Side-chain replacements in a minibinder against an Xre/MbcA/ParS-like antitoxin

The binder covers a surface formed by two helices and nearby loops of its target, an antitoxin Xre/MbcA/ParS-like toxin-binding domain-containing protein from Pseudomonadota. This surface combines nonpolar side chains, charged groups and exposed backbone.

Target sequence: MEKNLAERRGVMALKGVNIPESVFHDQREYIKVVRHGIQGSVIKEAMIAMGVNRDVFLRLLDVDSSNLSKYYRRRLHRKDSEEVLDTLRVYREAVNVFGNVEVARDWLGTPINALSGSKPIDMFDTSEGRSLVRSILRKIEHGEFS

Starting sequence of the 63-residue minibinder: MKEIIKKMTIKELGKFLSVLADALRLNREYSNDPEEAEIVREAIFSIAELAQERIEELKAARQ

Structure prediction before any mutation:
Amino acid sequence: MEKNLAERRGVMALKGVNIPESVFHDQREYIKVVRHGIQGSVIKEAMIAMGVNRDVFLRLLDVDSSNLSKYYRRRLHRKDSEEVLDTLRVYREAVNVFGNVEVARDWLGTPINALSGSKPIDMFDTSEGRSLVRSILRKIEHGEFS
Amino acid sequence: MKEIIKKMTIKELGKFLSVLADALRLNREYSNDPEEAEIVREAIFSIAELAQERIEELKAARQ
């Protein structure tokens, strides 16, 4: 079965991240993986793929700078796994909307009026913040402006 | 490696991170030796950390 354009952009967005693509297309697979827990080294892979530093994930996981490396070496609990996977999902969606990794990264790091001057990446530390960014991305994709 | 990274622009560093992401994928998909694959994987993480730190330095300097 031929993959659609959005799936191909998703693979481009998350190169090097050891998470099966099916997780982002199948809600049952997503739930299964979250319940099992992802390997903590996915955090390092995600930082590379997204072009972000540790601070994004320190806030996301609500951990001290000195403790993040402990997460790299173990399987993450369900709550943390969901935070990481949801973050990857929003990033993947951004790359799909803009069609280009560099443009998406730049947008995520740019203060925008739709977020009252906040950067989209700074909204990633809560589920509600990620949902808001996703809403803005859908408006951009469909030609609406905020 | 650190000296090379210091000379790179933010745009070049972003492209470099994309190359490292692809290297992680290729190493996972095509390596025949698990011990060598782990060495390569850890090297990629170390290089990426330097690039990420440099990007943040350059962004801070722009402010």

On the target, one helix presents Ser41, Lys44, Glu45, Met47 and Ile48, and leads into a loop bearing Gly51, Val52 and Asn53. The binder's third helix lies along this stretch. Its second helix meets the target loop from Lys15 to Asn18 and the target helix carrying Glu102 and Arg105.

All structures and outcomes here are a model's predictions, plausible but untested by experiment. Each variant is made from, and compared with, the best design so far, called the template.

1. With aspartate in place of Ser18 and serine in place of Ala37, the modelled interaction gets stronger, and both replacements enter the template. On the binder's second helix, Ser18 only grazes the target, whereas Asp18 forms a salt bridge with target Arg105. Position 37, on the third helix, makes no lasting contact in either form. Binder Lys11 takes over from binder Lys15 against target Glu102, and binder Ala21 loses a backbone hydrogen bond to target Gly16. The new charge pair is a plausible cause, although neither replacement is tested alone.

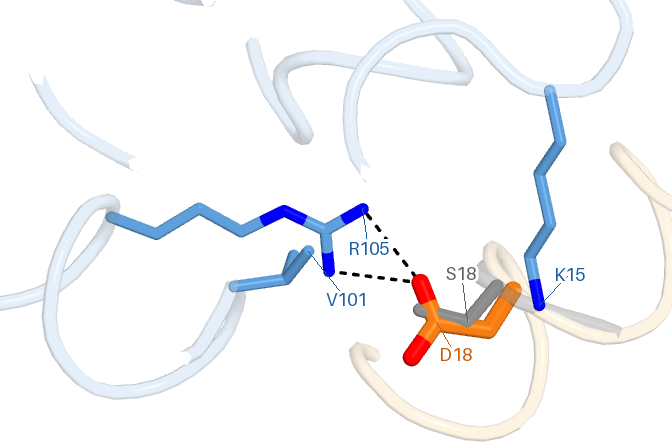
Aspartate in place of Ser18 near target Lys15, Val101 and Arg105, with the old side chain gray, the new one orange and target residues blue. In every panel, a dashed line is a polar contact in that particular model; the discussion ignores those that don't recur across predictions.

2. Glutamine in place of Lys11, together with alanine in place of Gly14, weakens the modelled interaction. Lys11 rests against target Glu102, and the uncharged glutamine does not hold that contact. The backbone of Gly14 hydrogen-bonds to target Arg105, which alanine merely brushes. A salt bridge from binder Asp22 to target Lys15 also disappears. Either second-helix replacement could be responsible, and neither is kept.

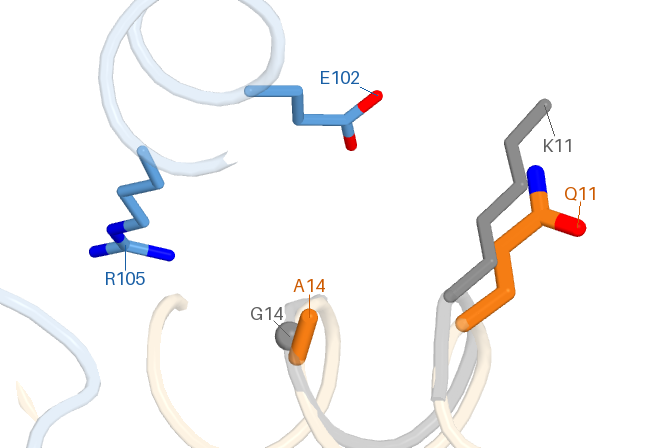
Glutamine in place of Lys11 and alanine in place of Gly14, with target Glu102 and Arg105.

3. When the third helix carries glutamate in place of Arg41, the modelled interface deteriorates sharply. Arginine offers a hydrogen bond to target Ser41 and a salt bridge to target Glu45; with glutamate, the binder cannot be placed reliably. Reversing the charge probably turns attraction to Glu45 into repulsion. The template keeps its arginine.

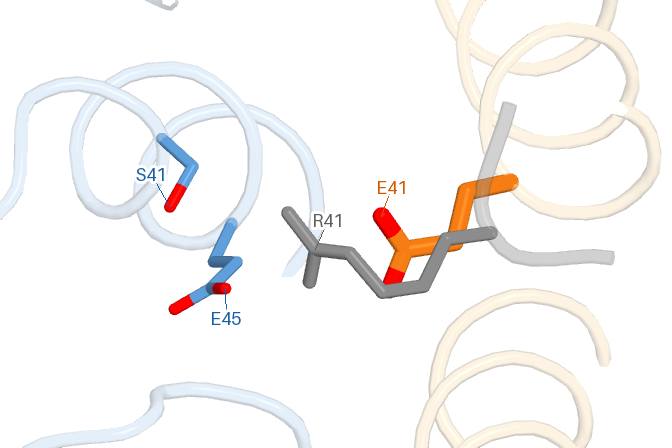
Glutamate in place of binder Arg41, with target Ser41 and Glu45.

4. Phenylalanine in place of Ile44 makes the modelled interaction weaker and is not retained. This third-helix isoleucine lies just within reach of target Ile48, and the aromatic ring, though larger, finds no consistent partner. So marginal a contact does little to explain the result.

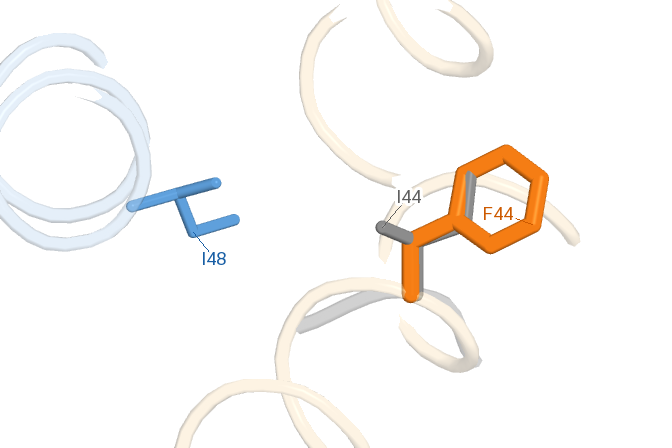
Phenylalanine in place of binder Ile44, with target Ile48.

5. Histidine in place of Arg41 and glutamine in place of Ala48 leave the modelled interaction much weaker, so the template stands. No dependable binding arrangement emerges. Histidine is shorter than arginine and mostly neutral, making it an unlikely partner for target Glu45, while glutamine adds polar bulk where alanine sits against target Ile48. Both may contribute.

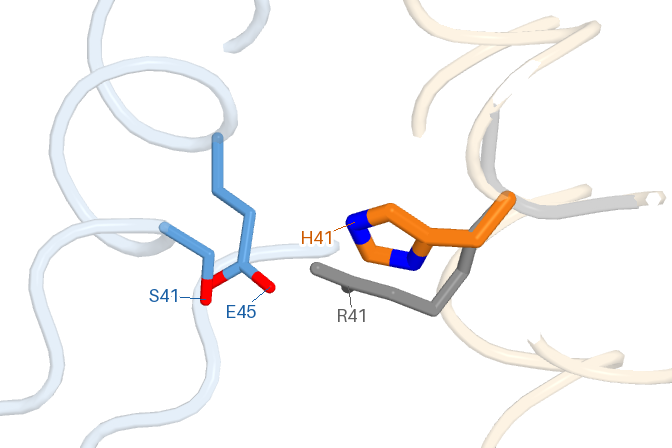
Histidine in place of Arg41 beside target Ser41 and Glu45, with the variant laid onto the template's pose.

6. With serine in place of Phe45, the modelled interface deteriorates severely, and phenylalanine stays. Its ring extends from the third helix across target Lys44, Glu45 and Ile48, whereas the serine variant has no well-defined position on the target. A small hydroxyl-bearing side chain presumably cannot cover the isoleucine and the hydrocarbon portions of the two charged residues.

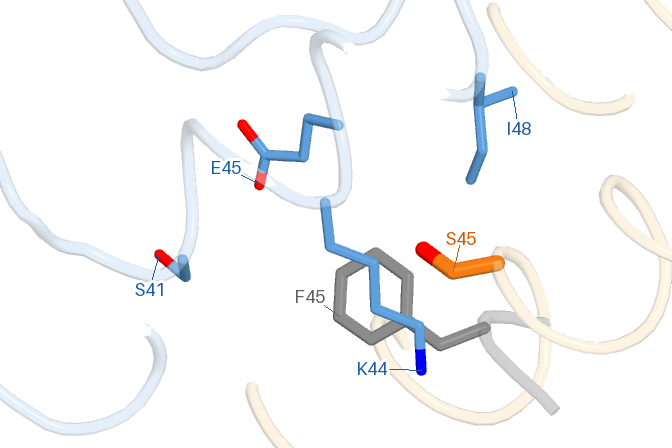
Serine in place of binder Phe45, with target Ser41, Lys44, Glu45 and Ile48.

7. Asparagine in place of Arg25 makes the modelled interaction much stronger and is carried forward. The long arginine on the second helix scarcely meets target Gly16, but asparagine hydrogen-bonds to that residue's backbone. Binder Asp18 also gains a backbone hydrogen bond with target Lys15. A short, neutral amide appears well matched to the exposed loop backbone, and removing a positive charge near the target lysine may help as well.

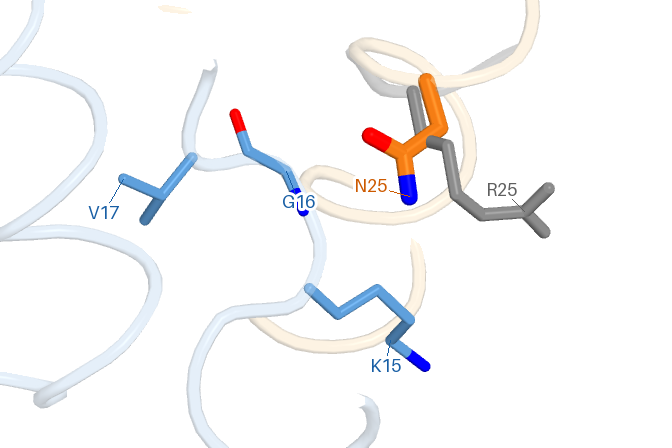
Asparagine in place of Arg25, with target Lys15, Gly16 and Val17.

8. With leucine in place of Gln52, the modelled interface improves, and this variant becomes the template. The third-helix glutamine lies against target Met47, Val52 and Asn53 and hydrogen-bonds to the backbone of Met47. Leucine gives up that bond, keeps those neighbours and adds target Gly51. A snug nonpolar fit seems to outweigh the loss of both this bond and the backbone bond from binder Asp18 to target Lys15.

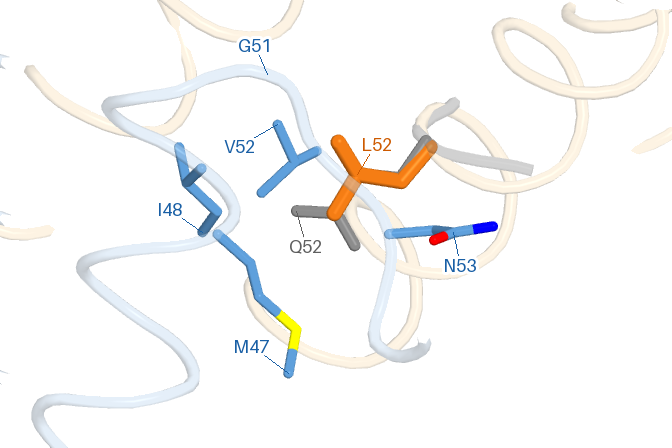
Leucine in place of binder Gln52, with target Met47, Gly51, Val52 and Asn53.

9. Tyrosine in place of Leu24, combined with glycine in place of Asn25, gives a weaker modelled interaction, and the pair is dropped. Both original residues engage target Gly16. Tyrosine instead leans on target Glu45, while glycine loses the hydrogen bond to the loop. Binder Arg41 loses its salt bridge, binder Phe45 exchanges target Glu45 for Met47 and Tyr72, and binder Leu17 leaves target Ile48. The pattern suggests a rearranged interface with a looser hold on the loop.

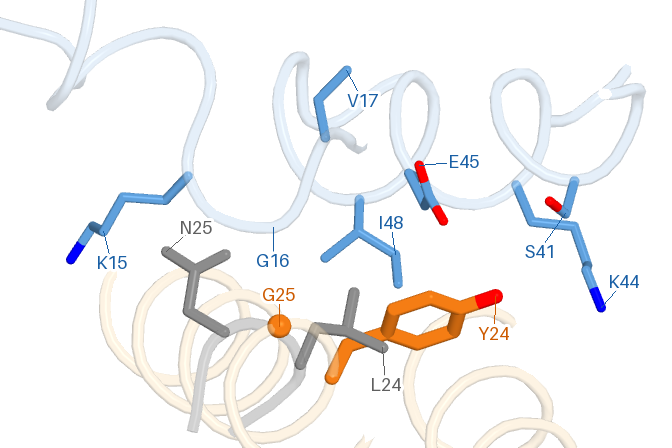
Tyrosine in place of Leu24 and glycine in place of Asn25, with target residues including Gly16, Glu45 and Ile48.

10. Aspartate in place of Phe45 and glutamine in place of Leu52 greatly weaken the modelled interaction, leaving the template unchanged. The binder's placement becomes uncertain. Glutamine undoes the gain of variant 8, although earlier designs accommodate it. Aspartate removes the aromatic ring and brings a negative charge near target Glu45, which, given the result with serine, is probably the greater cost.

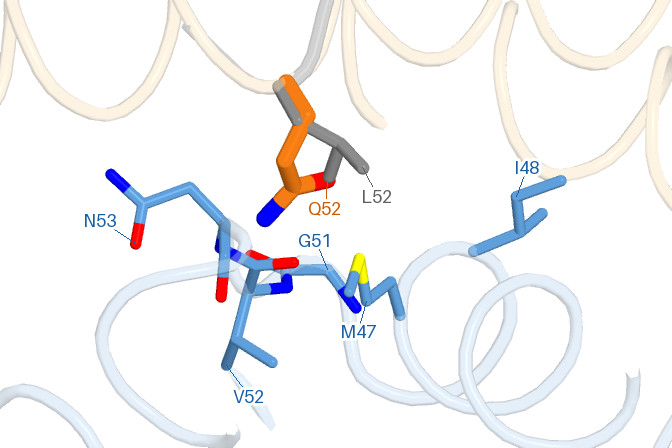
Glutamine in place of Leu52 near target Met47, Gly51, Val52 and Asn53, with the variant laid onto the template's pose.

11. With proline in place of Leu17 and glutamate in place of Arg41, the modelled interface deteriorates greatly; neither is adopted. Leucine sits against target Ile48, whereas proline only skims target Ile48, Gly51 and Arg105, and the glutamate has no stable partner. Binder Gly14 loses its bond to target Arg105, and binder Arg28 parts from target Asn18. Proline may distort the second helix, but the charge reversal is already very damaging alone.

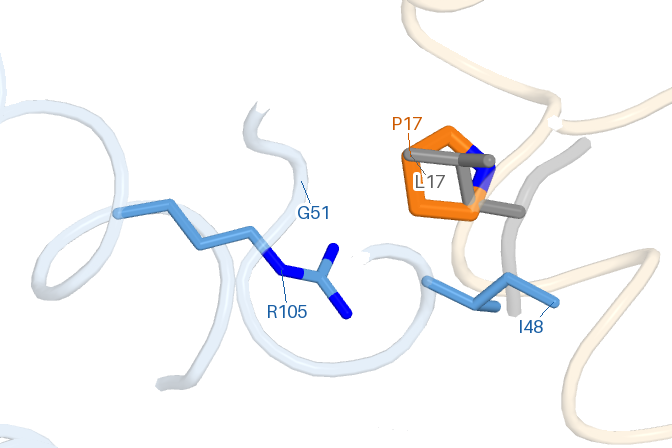
Proline in place of Leu17, with target Ile48, Gly51 and Arg105.

12. Isoleucine in place of Leu20 weakens the modelled interaction and is set aside. Unlike leucine, which has no persistent target contact, it reaches from the second helix to target Ile48. However, binder Arg41 loses its salt bridge to target Glu45, and binder Leu52 separates from target Asn53. The new contact and a regained backbone bond at binder Asp18 apparently fail to repay these losses.

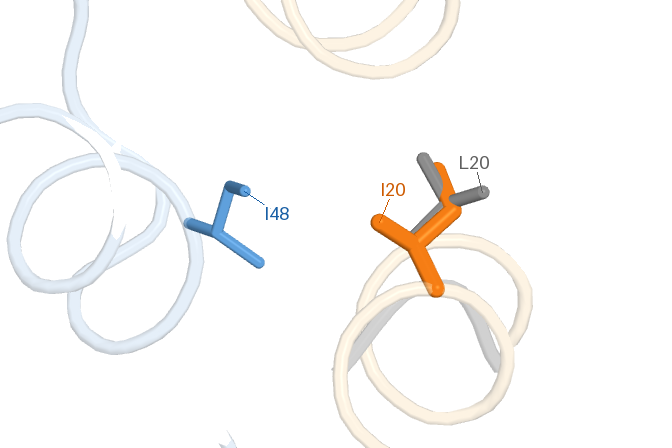
Isoleucine in place of Leu20, with target Ile48.

13. Given glutamate in place of Ala21, the modelled interaction gets weaker, so alanine remains. Alanine touches target Lys15; glutamate also reaches target Gly16 and Ala49 and forms a salt bridge with target Arg105. Yet binder Leu24 and Asn25 lose their hold on target Gly16, and binder Leu52 loses target Asn53. The longer side chain may gain its own contacts by displacing the loop from its neighbours.

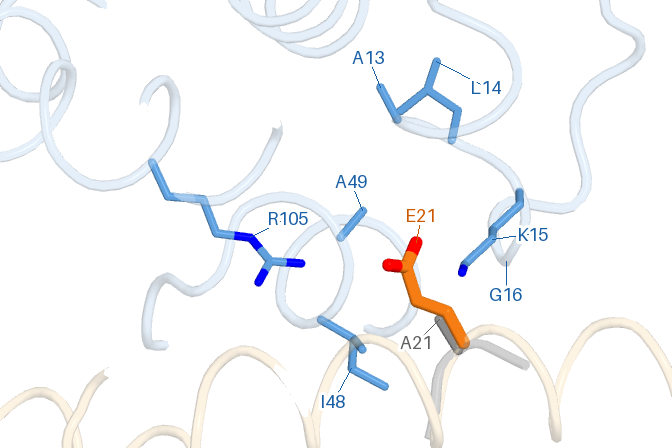
Glutamate in place of Ala21, with target residues including Lys15, Gly16, Ala49 and Arg105.

14. Glutamate in place of Asp18 and tryptophan in place of Leu52 produce a far weaker modelled interaction and are discarded. The model gives no trustworthy arrangement of the complex. Glutamate preserves the charge facing target Arg105 but lengthens its reach, and tryptophan may be too bulky for the site between target Met47 and Asn53. Their effects cannot be separated.

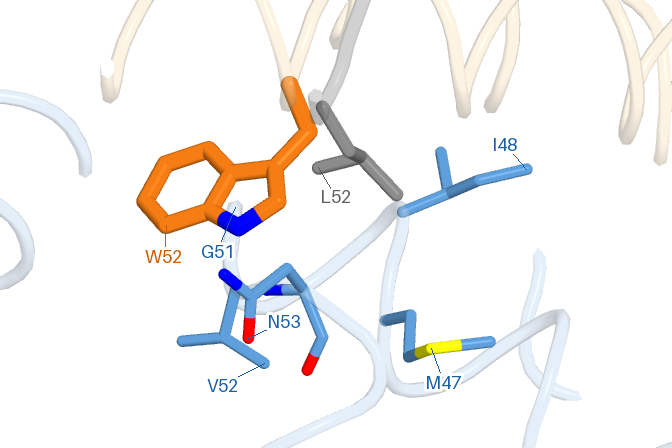
Tryptophan in place of Leu52, with target Met47, Gly51, Val52 and Asn53.

15. With methionine in place of Leu52, the modelled interface deteriorates substantially, and leucine is retained. Methionine still meets target Met47, Gly51 and Val52 but misses Asn53, while binder Asp18 recovers its backbone bond to target Lys15. A flexible, unbranched chain may fill the site less well, though these modest contact changes do not account for so large an effect.

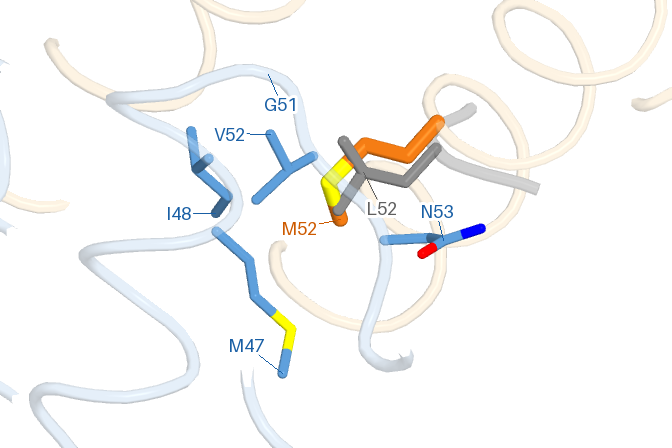
Methionine in place of Leu52, with target Met47, Gly51, Val52 and Asn53.

16. Phenylalanine in place of Leu52 makes the modelled interaction much weaker, and the template is unaltered. The ring keeps target Met47, Val52 and Asn53 but trades target Gly51 for Ile48. Binder Asp18 regains its backbone bond, and binder Leu24 reaches target Glu45. Together with the methionine result, this suggests that the site favors leucine's shape and that hydrophobicity alone is insufficient.

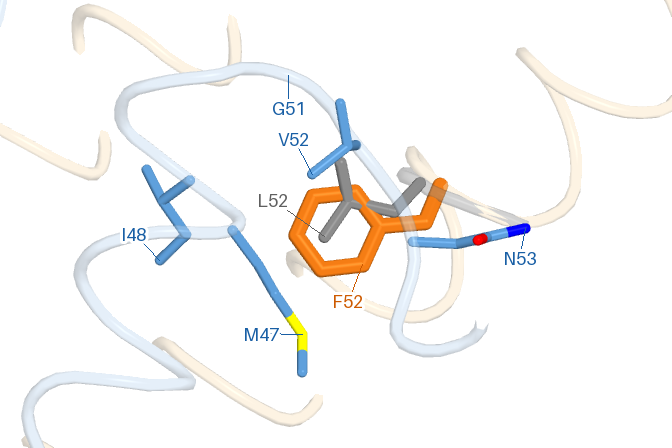
Phenylalanine in place of Leu52, with target Met47, Ile48, Gly51, Val52 and Asn53.

17. Leucine in place of Ala48 causes a large deterioration of the modelled interface and is not carried forward. Alanine's methyl group rests on target Ile48, and with leucine the binder finds no reliable position. Since the variant containing glutamine here fares similarly, the helices probably approach too closely to admit a large side chain.

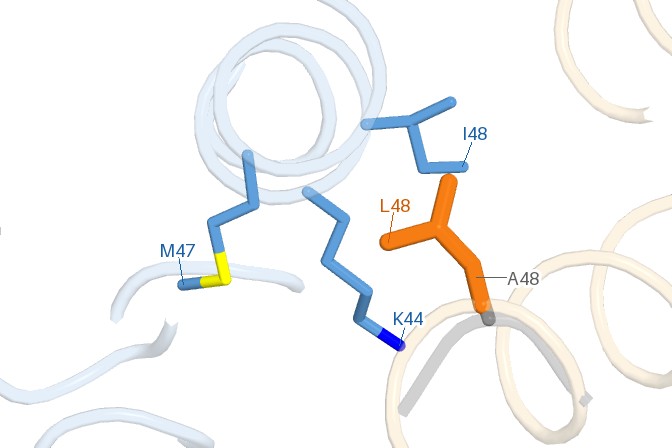
Leucine in place of binder Ala48, with target Lys44, Met47 and Ile48.

18. With histidine in place of Arg28 and leucine in place of Phe45, the modelled interaction gets far weaker, so both original residues stay. Histidine preserves arginine's contact with target Asn18. Leucine retains target Lys44 but no longer covers target Glu45 and Ile48, and binder Leu52 loses target Asn53. Reduced coverage at binder position 45 is a plausible cause, though it is not isolated here.

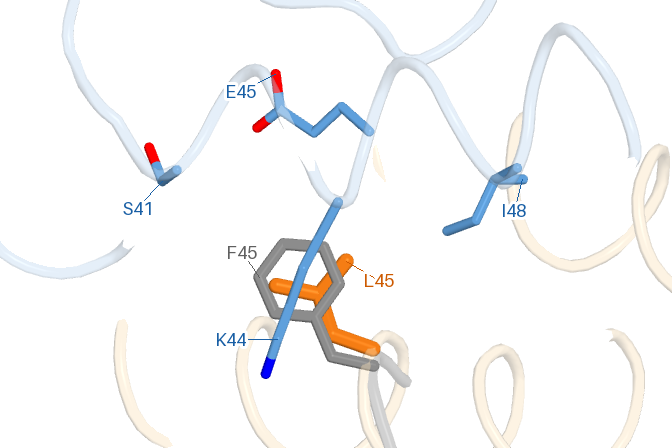
Leucine in place of binder Phe45, with target Ser41, Lys44, Glu45 and Ile48.

19. Phenylalanine in place of Arg28 yields a weaker modelled interaction and is not kept. Both side chains extend from the second helix to target Asn18, so the contacts leave the difference unexplained. A polar side chain may simply suit the neighbourhood of this amide better.

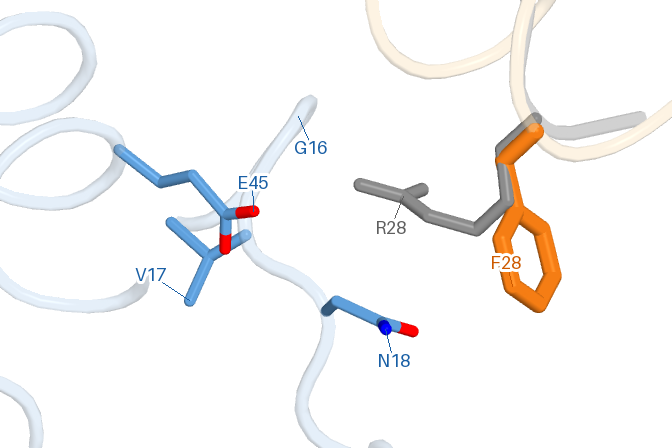
Phenylalanine in place of Arg28, with target Gly16, Val17, Asn18 and Glu45.

The best design overall is variant 8, which differs from the start by Asp18, Asn25, Ser37 and Leu52. Its modelled interaction is much stronger than that of the starting design, and its interface is predicted with confidence.

Final sequence: MKEIIKKMTIKELGKFLDVLADALNLNREYSNDPEESEIVREAIFSIAELALERIEELKAARQ

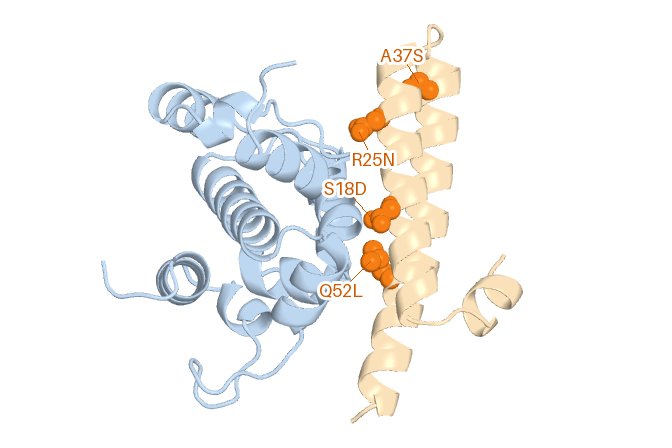
The whole final complex, with the target pale blue, the binder pale orange and side chains that differ from the start as orange spheres.

On the binder's third helix, the predictions favor a closely fitted nonpolar strip: an aromatic Phe45 across target Lys44, Glu45 and Ile48, a small Ala48 against target Ile48, and a branched Leu52 between target Met47 and the following loop. At one end of the strip, binder Arg41 supplies a long, positive side chain for target Ser41 and Glu45.

On the second helix, they favor complementary charges and a close approach to the target's backbone. Binder Asp18 pairs with target Arg105, binder Asp22 with target Lys15, and binder Lys11 lies by target Glu102. The short amide of binder Asn25 bonds to target Gly16, flanked on the binder by a small Ala21, a nonpolar Leu24 and a polar Arg28.

The predictions disfavor a negative charge at binder position 41, loss of the ring at 45, added bulk at 21 or 48, and methionine or aromatic residues at 52. They also argue against replacements that win a new contact at the expense of established ones, particularly those with target Gly16, Glu45 and Asn53.